# Reading a Binder's Interface on a DUF192 Domain-Containing Protein

The target is a DUF192 domain-containing protein from Gammaproteobacteria.

Target sequence: MIIYRNLTGLLLLLITSSAVLAMDQAQVTVGSATFRVEVAQTPHERAQGLMFRRELPPDQGMLFIQSPSRAVFWMKNTYIPLDLLYFDADGRLAQIVAEVPPCTVPDCPSYSSHTTTIRYVLELNAGAAAQHHIEIGDRLRLEP

Starting binder, our first template: EDEEEDLEEVIRLFEASPELAELAENAKDFSEDEIFSKLKSIFKRLGIENAILFNLVFIVIQEIRDAQ

The predicted pose of the binder on its target:
Amino acid sequence: MIIYRNLTGLLLLLITSSAVLAMDQAQVTVGSATFRVEVAQTPHERAQGLMFRRELPPDQGMLFIQSPSRAVFWMKNTYIPLDLLYFDADGRLAQIVAEVPPCTVPDCPSYSSHTTTIRYVLELNAGAAAQHHIEIGDRLRLEP
Amino acid sequence: EDEEEDLEEVIRLFEASPELAELAENAKDFSEDEIFSKLKSIFKRLGIENAILFNLVFIVIQEIRDAQ
């Protein structure tokens, strides 16, 4: 009981003091490719992700912004097959998880980054990275 | 709004579940993959199937870990 009294206070502080960019939409450029994205930055936005979405237009995606850490991205309730692009804190593309299948069964896989310094995750339609010749080392540029 | 209700549910879960509170307190001892796996086991035992709530709790535990 005493232990999580401090945990509860810490939890409230972290949630209420999280930095939030005042943008729901943005434009991202990866190498020479440009996408319109919804930005998921708050814990609630990141928890929702693209769950239950039935379509994602070819030039659109979702950008997740997190404190640098290992990315663990779960495909539960995701109807859209995706490419997962993991960018490090410097905005360099460190990993592509290409052609990730949708998953609507009870037990769905997650897809983890190889490194622990991922700050940005870009979700695109499956095949978009190949189509646009996006490669490891490409830089992410974010314009509100 | 939904975000405020979800945060209140996260708080209630931490207050009601010693296992969850202990996982969060000891989160620095585990990788992100280990935290994810342990959290899946806890939610299964609690009978909670809300995937958005699961992701939210996972994110919160990682933020607690990073703040330590």

Every structure here, and every verdict on binding, comes from a model's computed view of the interface; nothing was measured.

## 1. E32P

E32 opens the binder's helix 3. Swap this acidic side chain for proline: is the variant predicted to improve on the template? Yes, an improvement, and P32 joins the template.

Yet look at what is given up. E32 packs against the target's R70, forms a salt bridge with it and hydrogen-bonds to its backbone; P32 keeps only the packing. The contacts don't explain the gain. Perhaps rigid proline, which is well tolerated at the start of a helix, steadies the binder itself.

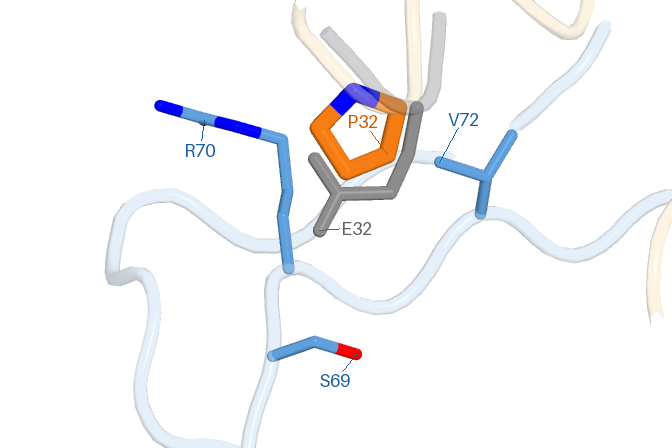
Close-up of E32P, with the old side chain in gray, the new one in orange and the target's S69, R70 and V72 in blue. Here and below, any dashes link polar atoms that lie close in one sampled model; the text counts only contacts that most of the models share.

## 2. I11Y

I11 sits on the binder's helix 1. Would tighter or looser binding be expected after I11Y? Neither, really: the prediction is about level, and the template keeps I11.

In the template, I11 has no lasting contact with the target, and Y11 finds none either. A larger, aromatic side chain probably counts for little where it meets nothing steadily.

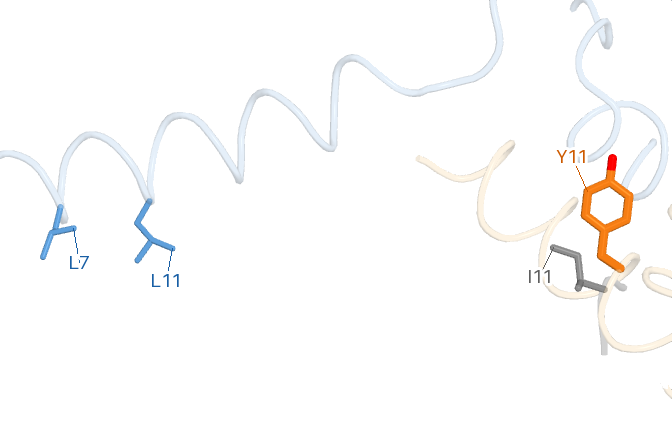
Close-up of I11Y, with the target's L7 and L11.

## 3. D33E

Next door to P32, on helix 3, D33 can be lengthened without losing its negative charge. Is D33E a predicted upgrade? No, more of a sidegrade, so D33 stays.

D33 hydrogen-bonds to the target's S112. E33 still packs against S112, but the hydrogen bond is gone. Keeping the charge and the neighbor may be enough to hold the prediction level.

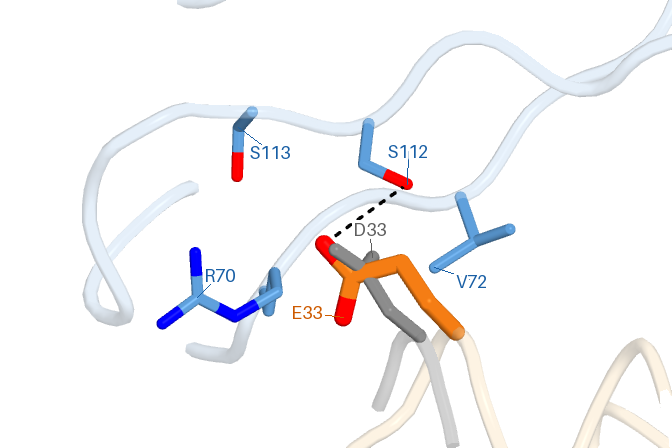
Close-up of D33E, with the target's R70, V72, S112 and S113.

## 4. D6N

Now to helix 1, where D6N removes a negative charge and barely alters the size. Is this candidate predicted to better the template? No, it comes out roughly equal, and D6 remains.

Both D6 and N6 hydrogen-bond to the target's H44. The charge itself seems to matter little here, since a neutral, polar side chain makes the same contact.

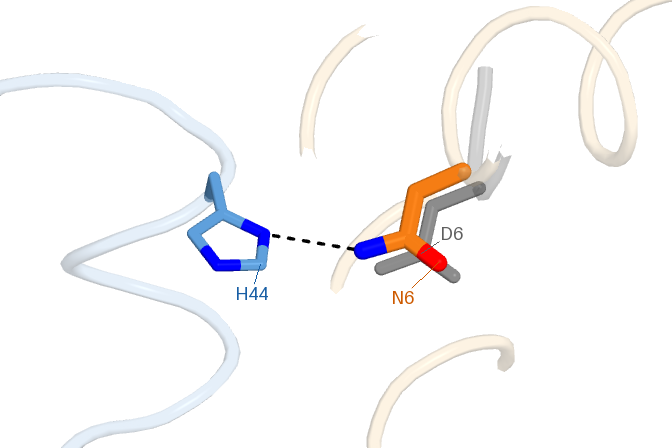
Close-up of D6N, with the target's H44.

## 5. F36V

F36 is an aromatic residue on helix 3. Cut it down to valine: tighter or looser? Much looser, by prediction, and F36 is kept.

F36 packs against the target's V72, W74 and S110. With V36, the model can no longer settle on how the binder docks, so there are no reliable new contacts to read. The likely reason is size: valine is greasy too, but it is smaller and has no aromatic ring to fill the same space.

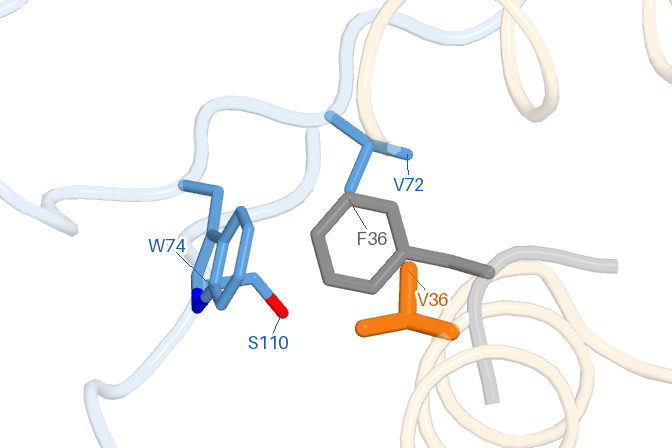
Close-up of F36V, with the target's V72, W74 and S110.

## 6. L56I

What of L56, on helix 4, exchanged for its isomer isoleucine? Is the mutation expected to be an upgrade? No, a sidegrade, and the template keeps L56.

L56 packs against the target's P43 and A47, while I56 holds on to A47 alone. Elsewhere, the binder's E3 gains a hydrogen bond to the target's T42. The two side chains are equally greasy and equal in bulk, which may be why so little changes overall.

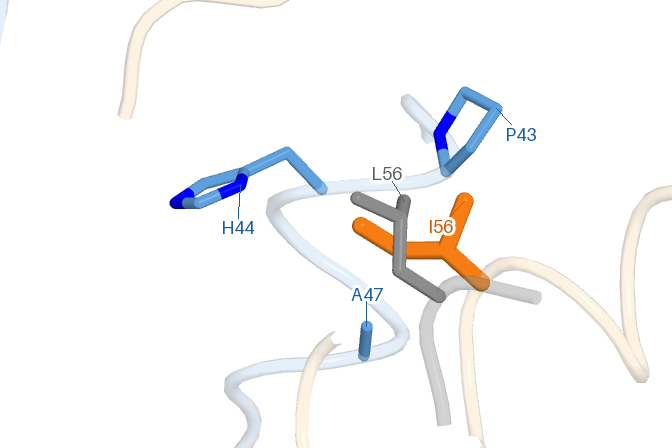
Close-up of L56I, with the target's P43, H44 and A47.

## 7. D6S

Return to position 6 with a harder test: D6S shortens the side chain as well as removing its charge. Should we predict an improvement on the template? No, roughly equal again, and D6 stays.

This time the hydrogen bond to the target's H44 disappears, leaving only a slight touch. Taken with D6N, this suggests that the side chain at position 6 contributes little to the predicted binding.

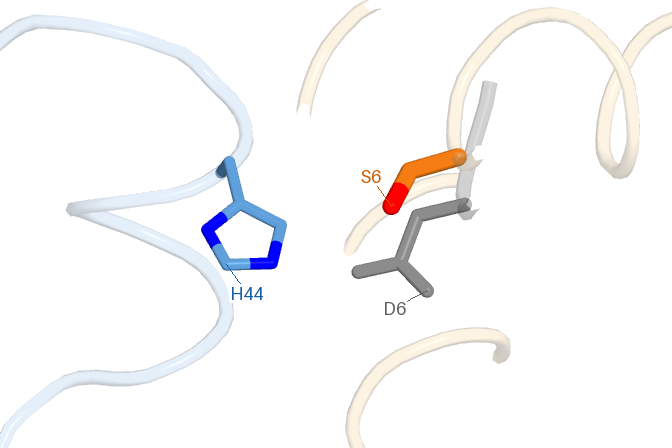
Close-up of D6S, with the target's H44.

## 8. D33R and I59L

Two mutations arrive together: D33R on helix 3 and I59L on helix 4. Tighter or looser? Far looser, the model predicts, and neither is carried forward.

In the template, D33 hydrogen-bonds to the target's S112, and I59 packs against P43, R46 and A47. In the candidate, the docking itself becomes uncertain, so neither new side chain can be read. D33R reverses a charge, whereas I59L only reshapes a greasy side chain. That makes D33R the more drastic change, but the pair was never separated, so the blame cannot be assigned.

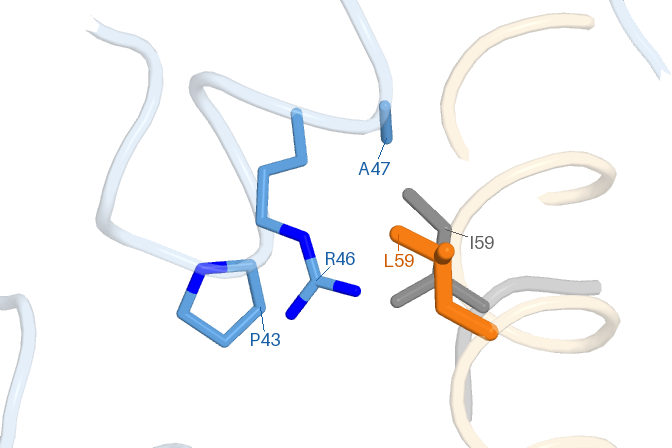
Close-up of I59L, with the target's P43, R46 and A47.

## 9. L7Y

L7 lies on helix 1 and has no steady contact with the target in the template. Is L7Y a predicted upgrade? Yes, an upgrade, and Y7 joins P32 in the template.

Y7 packs against the target's L14 and H44 and hydrogen-bonds to the backbone of H44. Around it, D6 now packs on H44, and I52 reaches Q48 and M51. Tyrosine probably suits this spot because it offers both an aromatic ring for packing and a polar group for hydrogen bonding.

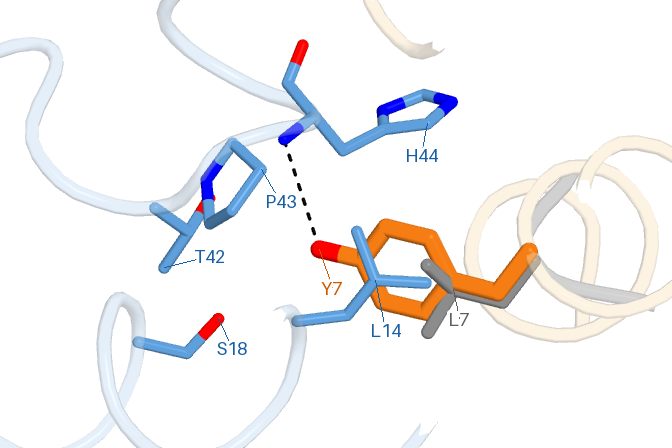
Close-up of L7Y, with the target's L14, S18, T42, P43 and H44.

## 10. E25K and E63Q

Here are two charge changes at once: E25K on helix 2 and E63Q on helix 4. Does the model predict a better binder than the template? No, roughly equal, so both glutamates stay.

E25 packs against the target's I2, and K25 has no lasting contact. E63 forms a salt bridge with R46; Q63 merely brushes L14 and P43. Both sites lose contacts without a clear predicted cost, so neither seems critical, though a pair can hide opposing effects.

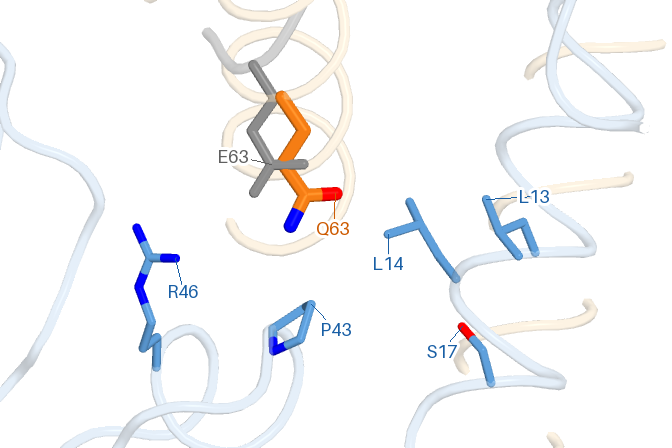
Close-up of E63Q, with the target's L13, L14, S17, P43 and R46.

## 11. E3D and F54L

Another pair: E3D shortens an acid on helix 1, and F54L removes an aromatic ring on helix 4. Tighter or looser? Looser, by prediction, and the template is unchanged.

E3 packs against the target's H44, but D3 only grazes T42 and P43. L54 still packs on W74, as F54 did. Meanwhile Y7 loses its packing and its hydrogen bond at H44, I52 lets go of Q48, and I64 gains L11. Losing the grip on H44 may explain the setback, but which mutation causes it remains open.

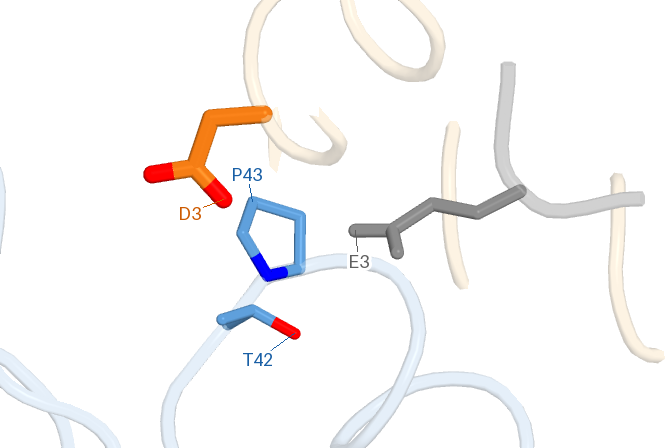
Close-up of E3D, the old binder laid onto the new pose, with the target's T42 and P43.

## 12. E25K

Take E25K by itself, then. Is it expected to be an upgrade? No, a sidegrade, and E25 remains.

E25 packs against the target's I2; K25 packs against I3 instead. Even a full reversal of charge leaves the prediction level, perhaps because the neighbors here are greasy and uncharged.

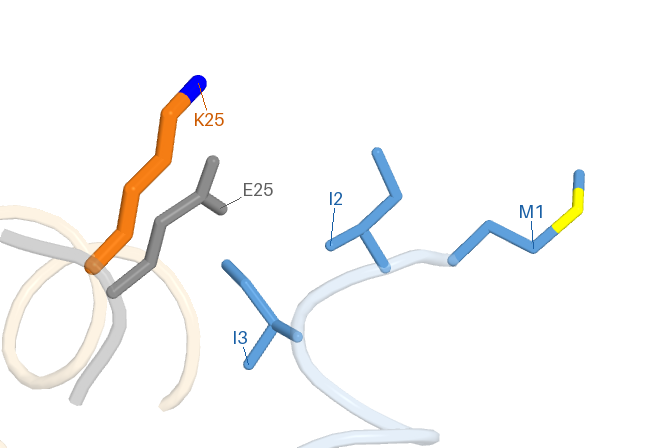
Close-up of E25K, with the target's M1, I2 and I3.

## 13. E3F

Back on helix 1, E3F replaces an acid with a large aromatic side chain. Is the variant predicted to surpass the template? No, a step backward, and E3 is kept.

F3 still packs against the target's H44 and even adds A19, so the contacts do not explain the loss. One possibility is that this site favors a polar side chain over a bulky, greasy one.

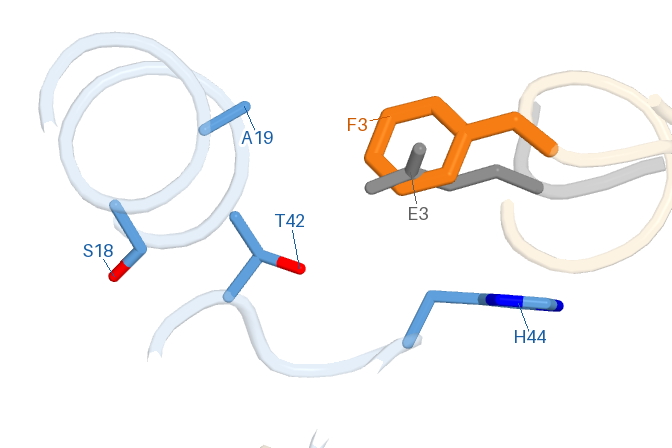
Close-up of E3F, with the target's S18, A19, T42 and H44.

## 14. F58Y

On helix 4, F58Y keeps the aromatic ring and adds a polar hydroxyl. Tighter or looser? Neither, really, in the model's view, and F58 stays.

F58 packs against the target's V72, while Y58 touches it only lightly. The ring is retained, which may be why the weaker contact brings no clear penalty.

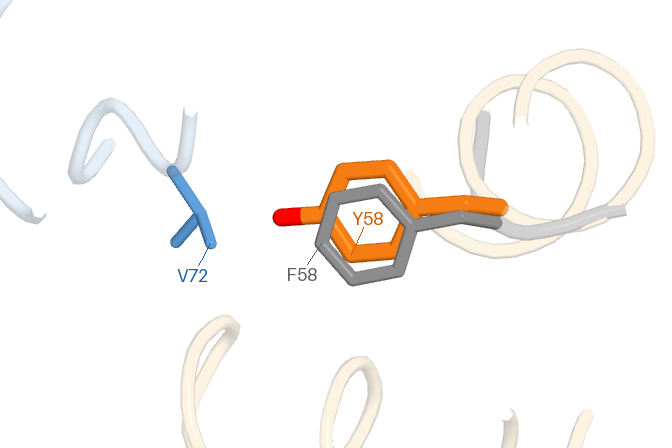
Close-up of F58Y, with the target's V72.

## 15. E3Q

Position 3 once more: E3Q drops the charge but keeps the length and polarity. Is it a predicted upgrade? No, a sidegrade, so E3 remains.

Q3 packs against the target's H44 just as E3 does. The negative charge therefore seems dispensable, while a polar side chain of this length is well accepted.

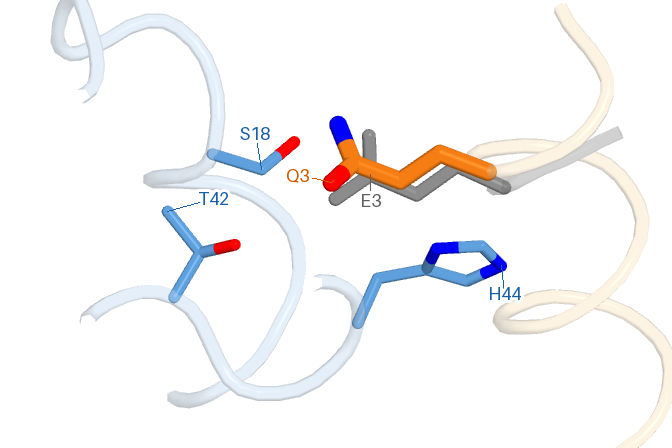
Close-up of E3Q, with the target's S18, T42 and H44.

## 16. E25I

If E25's neighbors on the target are greasy, would a greasy side chain serve better? Is E25I predicted to improve on the template? No, roughly equal, and E25 stays.

I25 packs against the target's I3 in place of I2. Acidic, basic and greasy side chains all come out level here, so position 25 looks permissive.

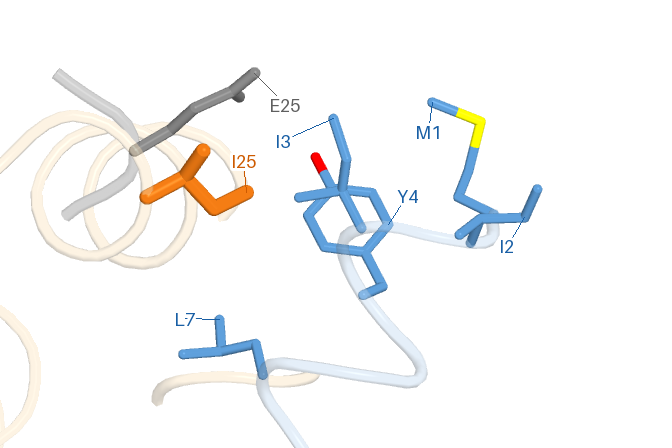
Close-up of E25I, with the target's M1, I2, I3, Y4 and L7.

## 17. E63Q

Now E63Q alone, near the end of helix 4. Tighter or looser? Neither, really, according to the prediction, and E63 is retained.

E63's salt bridge with the target's R46 gives way to a hydrogen bond between Q63 and S17. One polar contact replaces another, which may be why losing the charge costs nothing evident.

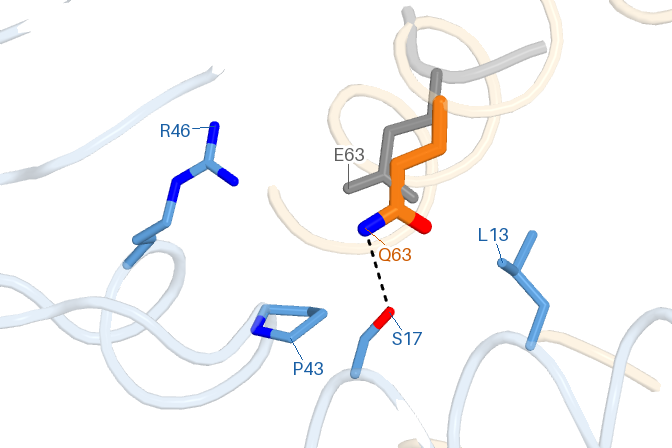
Close-up of E63Q, with the target's L13, S17, P43 and R46.

## 18. S31D and I52M

One more pair: S31D in the loop before helix 3, and I52M on helix 4. Is this candidate a predicted upgrade? Yes, an upgrade, and both mutations enter the template.

S31 has no steady contact, whereas D31 packs against the target's R70 and forms a salt bridge with it. M52 keeps I52's packing on A47, Q48 and M51 and adds H44, while A51 loses M51. Opposite charges at R70 and a longer greasy side chain at 52 could each help, but the two were not tested apart.

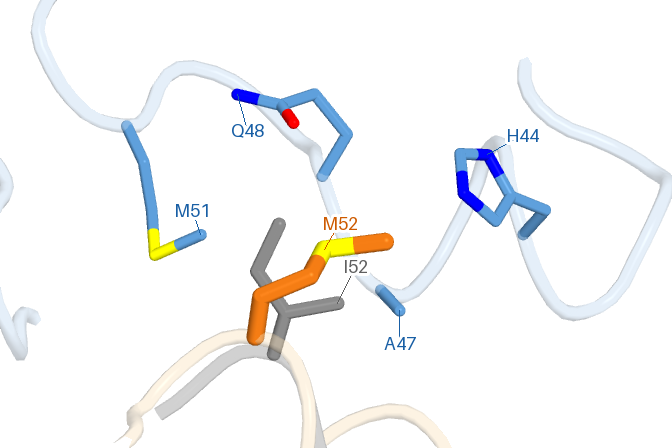
Close-up of I52M, with the target's H44, A47, Q48 and M51.

## The design that stands at the end

The last candidate is the overall best, predicted to be far better than the starting design. It carries L7Y, S31D, E32P and I52M.

Final sequence: EDEEEDYEEVIRLFEASPELAELAENAKDFDPDEIFSKLKSIFKRLGIENAMLFNLVFIVIQEIRDAQ

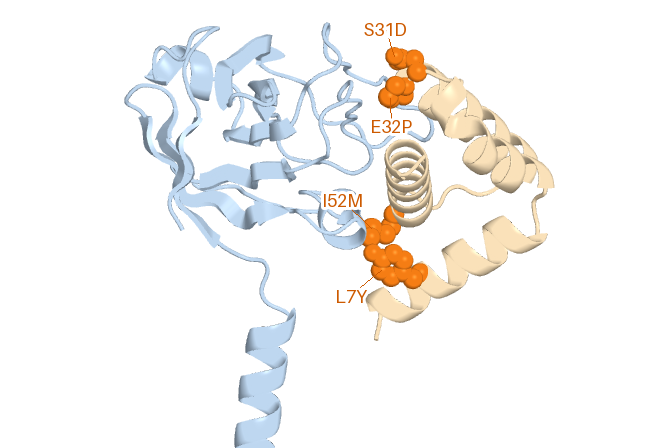
The whole final complex, with the target in pale blue, the binder in pale orange and the side chains that differ from the start as orange spheres.

## What this target wants from a binder

The predictions favor a large aromatic side chain at binder position 36, against the target's V72, W74 and S110; shrinking it to valine is among the most damaging changes. They also favor tyrosine at 7, where it packs and hydrogen-bonds at H44. At 3, glutamate or glutamine serves, phenylalanine does not, and aspartate is doubtful because it was tried only alongside F54L.

Around the target's R70, proline at 32 is favored, and an acid at 31 looks promising. At 33, aspartate and glutamate fare alike; arginine is best avoided, with the caution that its failure came together with I59L. On helix 4, greasy side chains at 52, 56 and 59 line the surface around P43 and A47. Methionine at 52 looks attractive, though its gain is shared with S31D.

Positions 6, 11, 25, 56, 58 and 63 tolerate the substitutions tried, so they offer freedom rather than leverage. K40, which pairs with the target's D107, and N55, which hydrogen-bonds to the backbone of A47, were never varied; keeping them is prudent, but their importance is untested.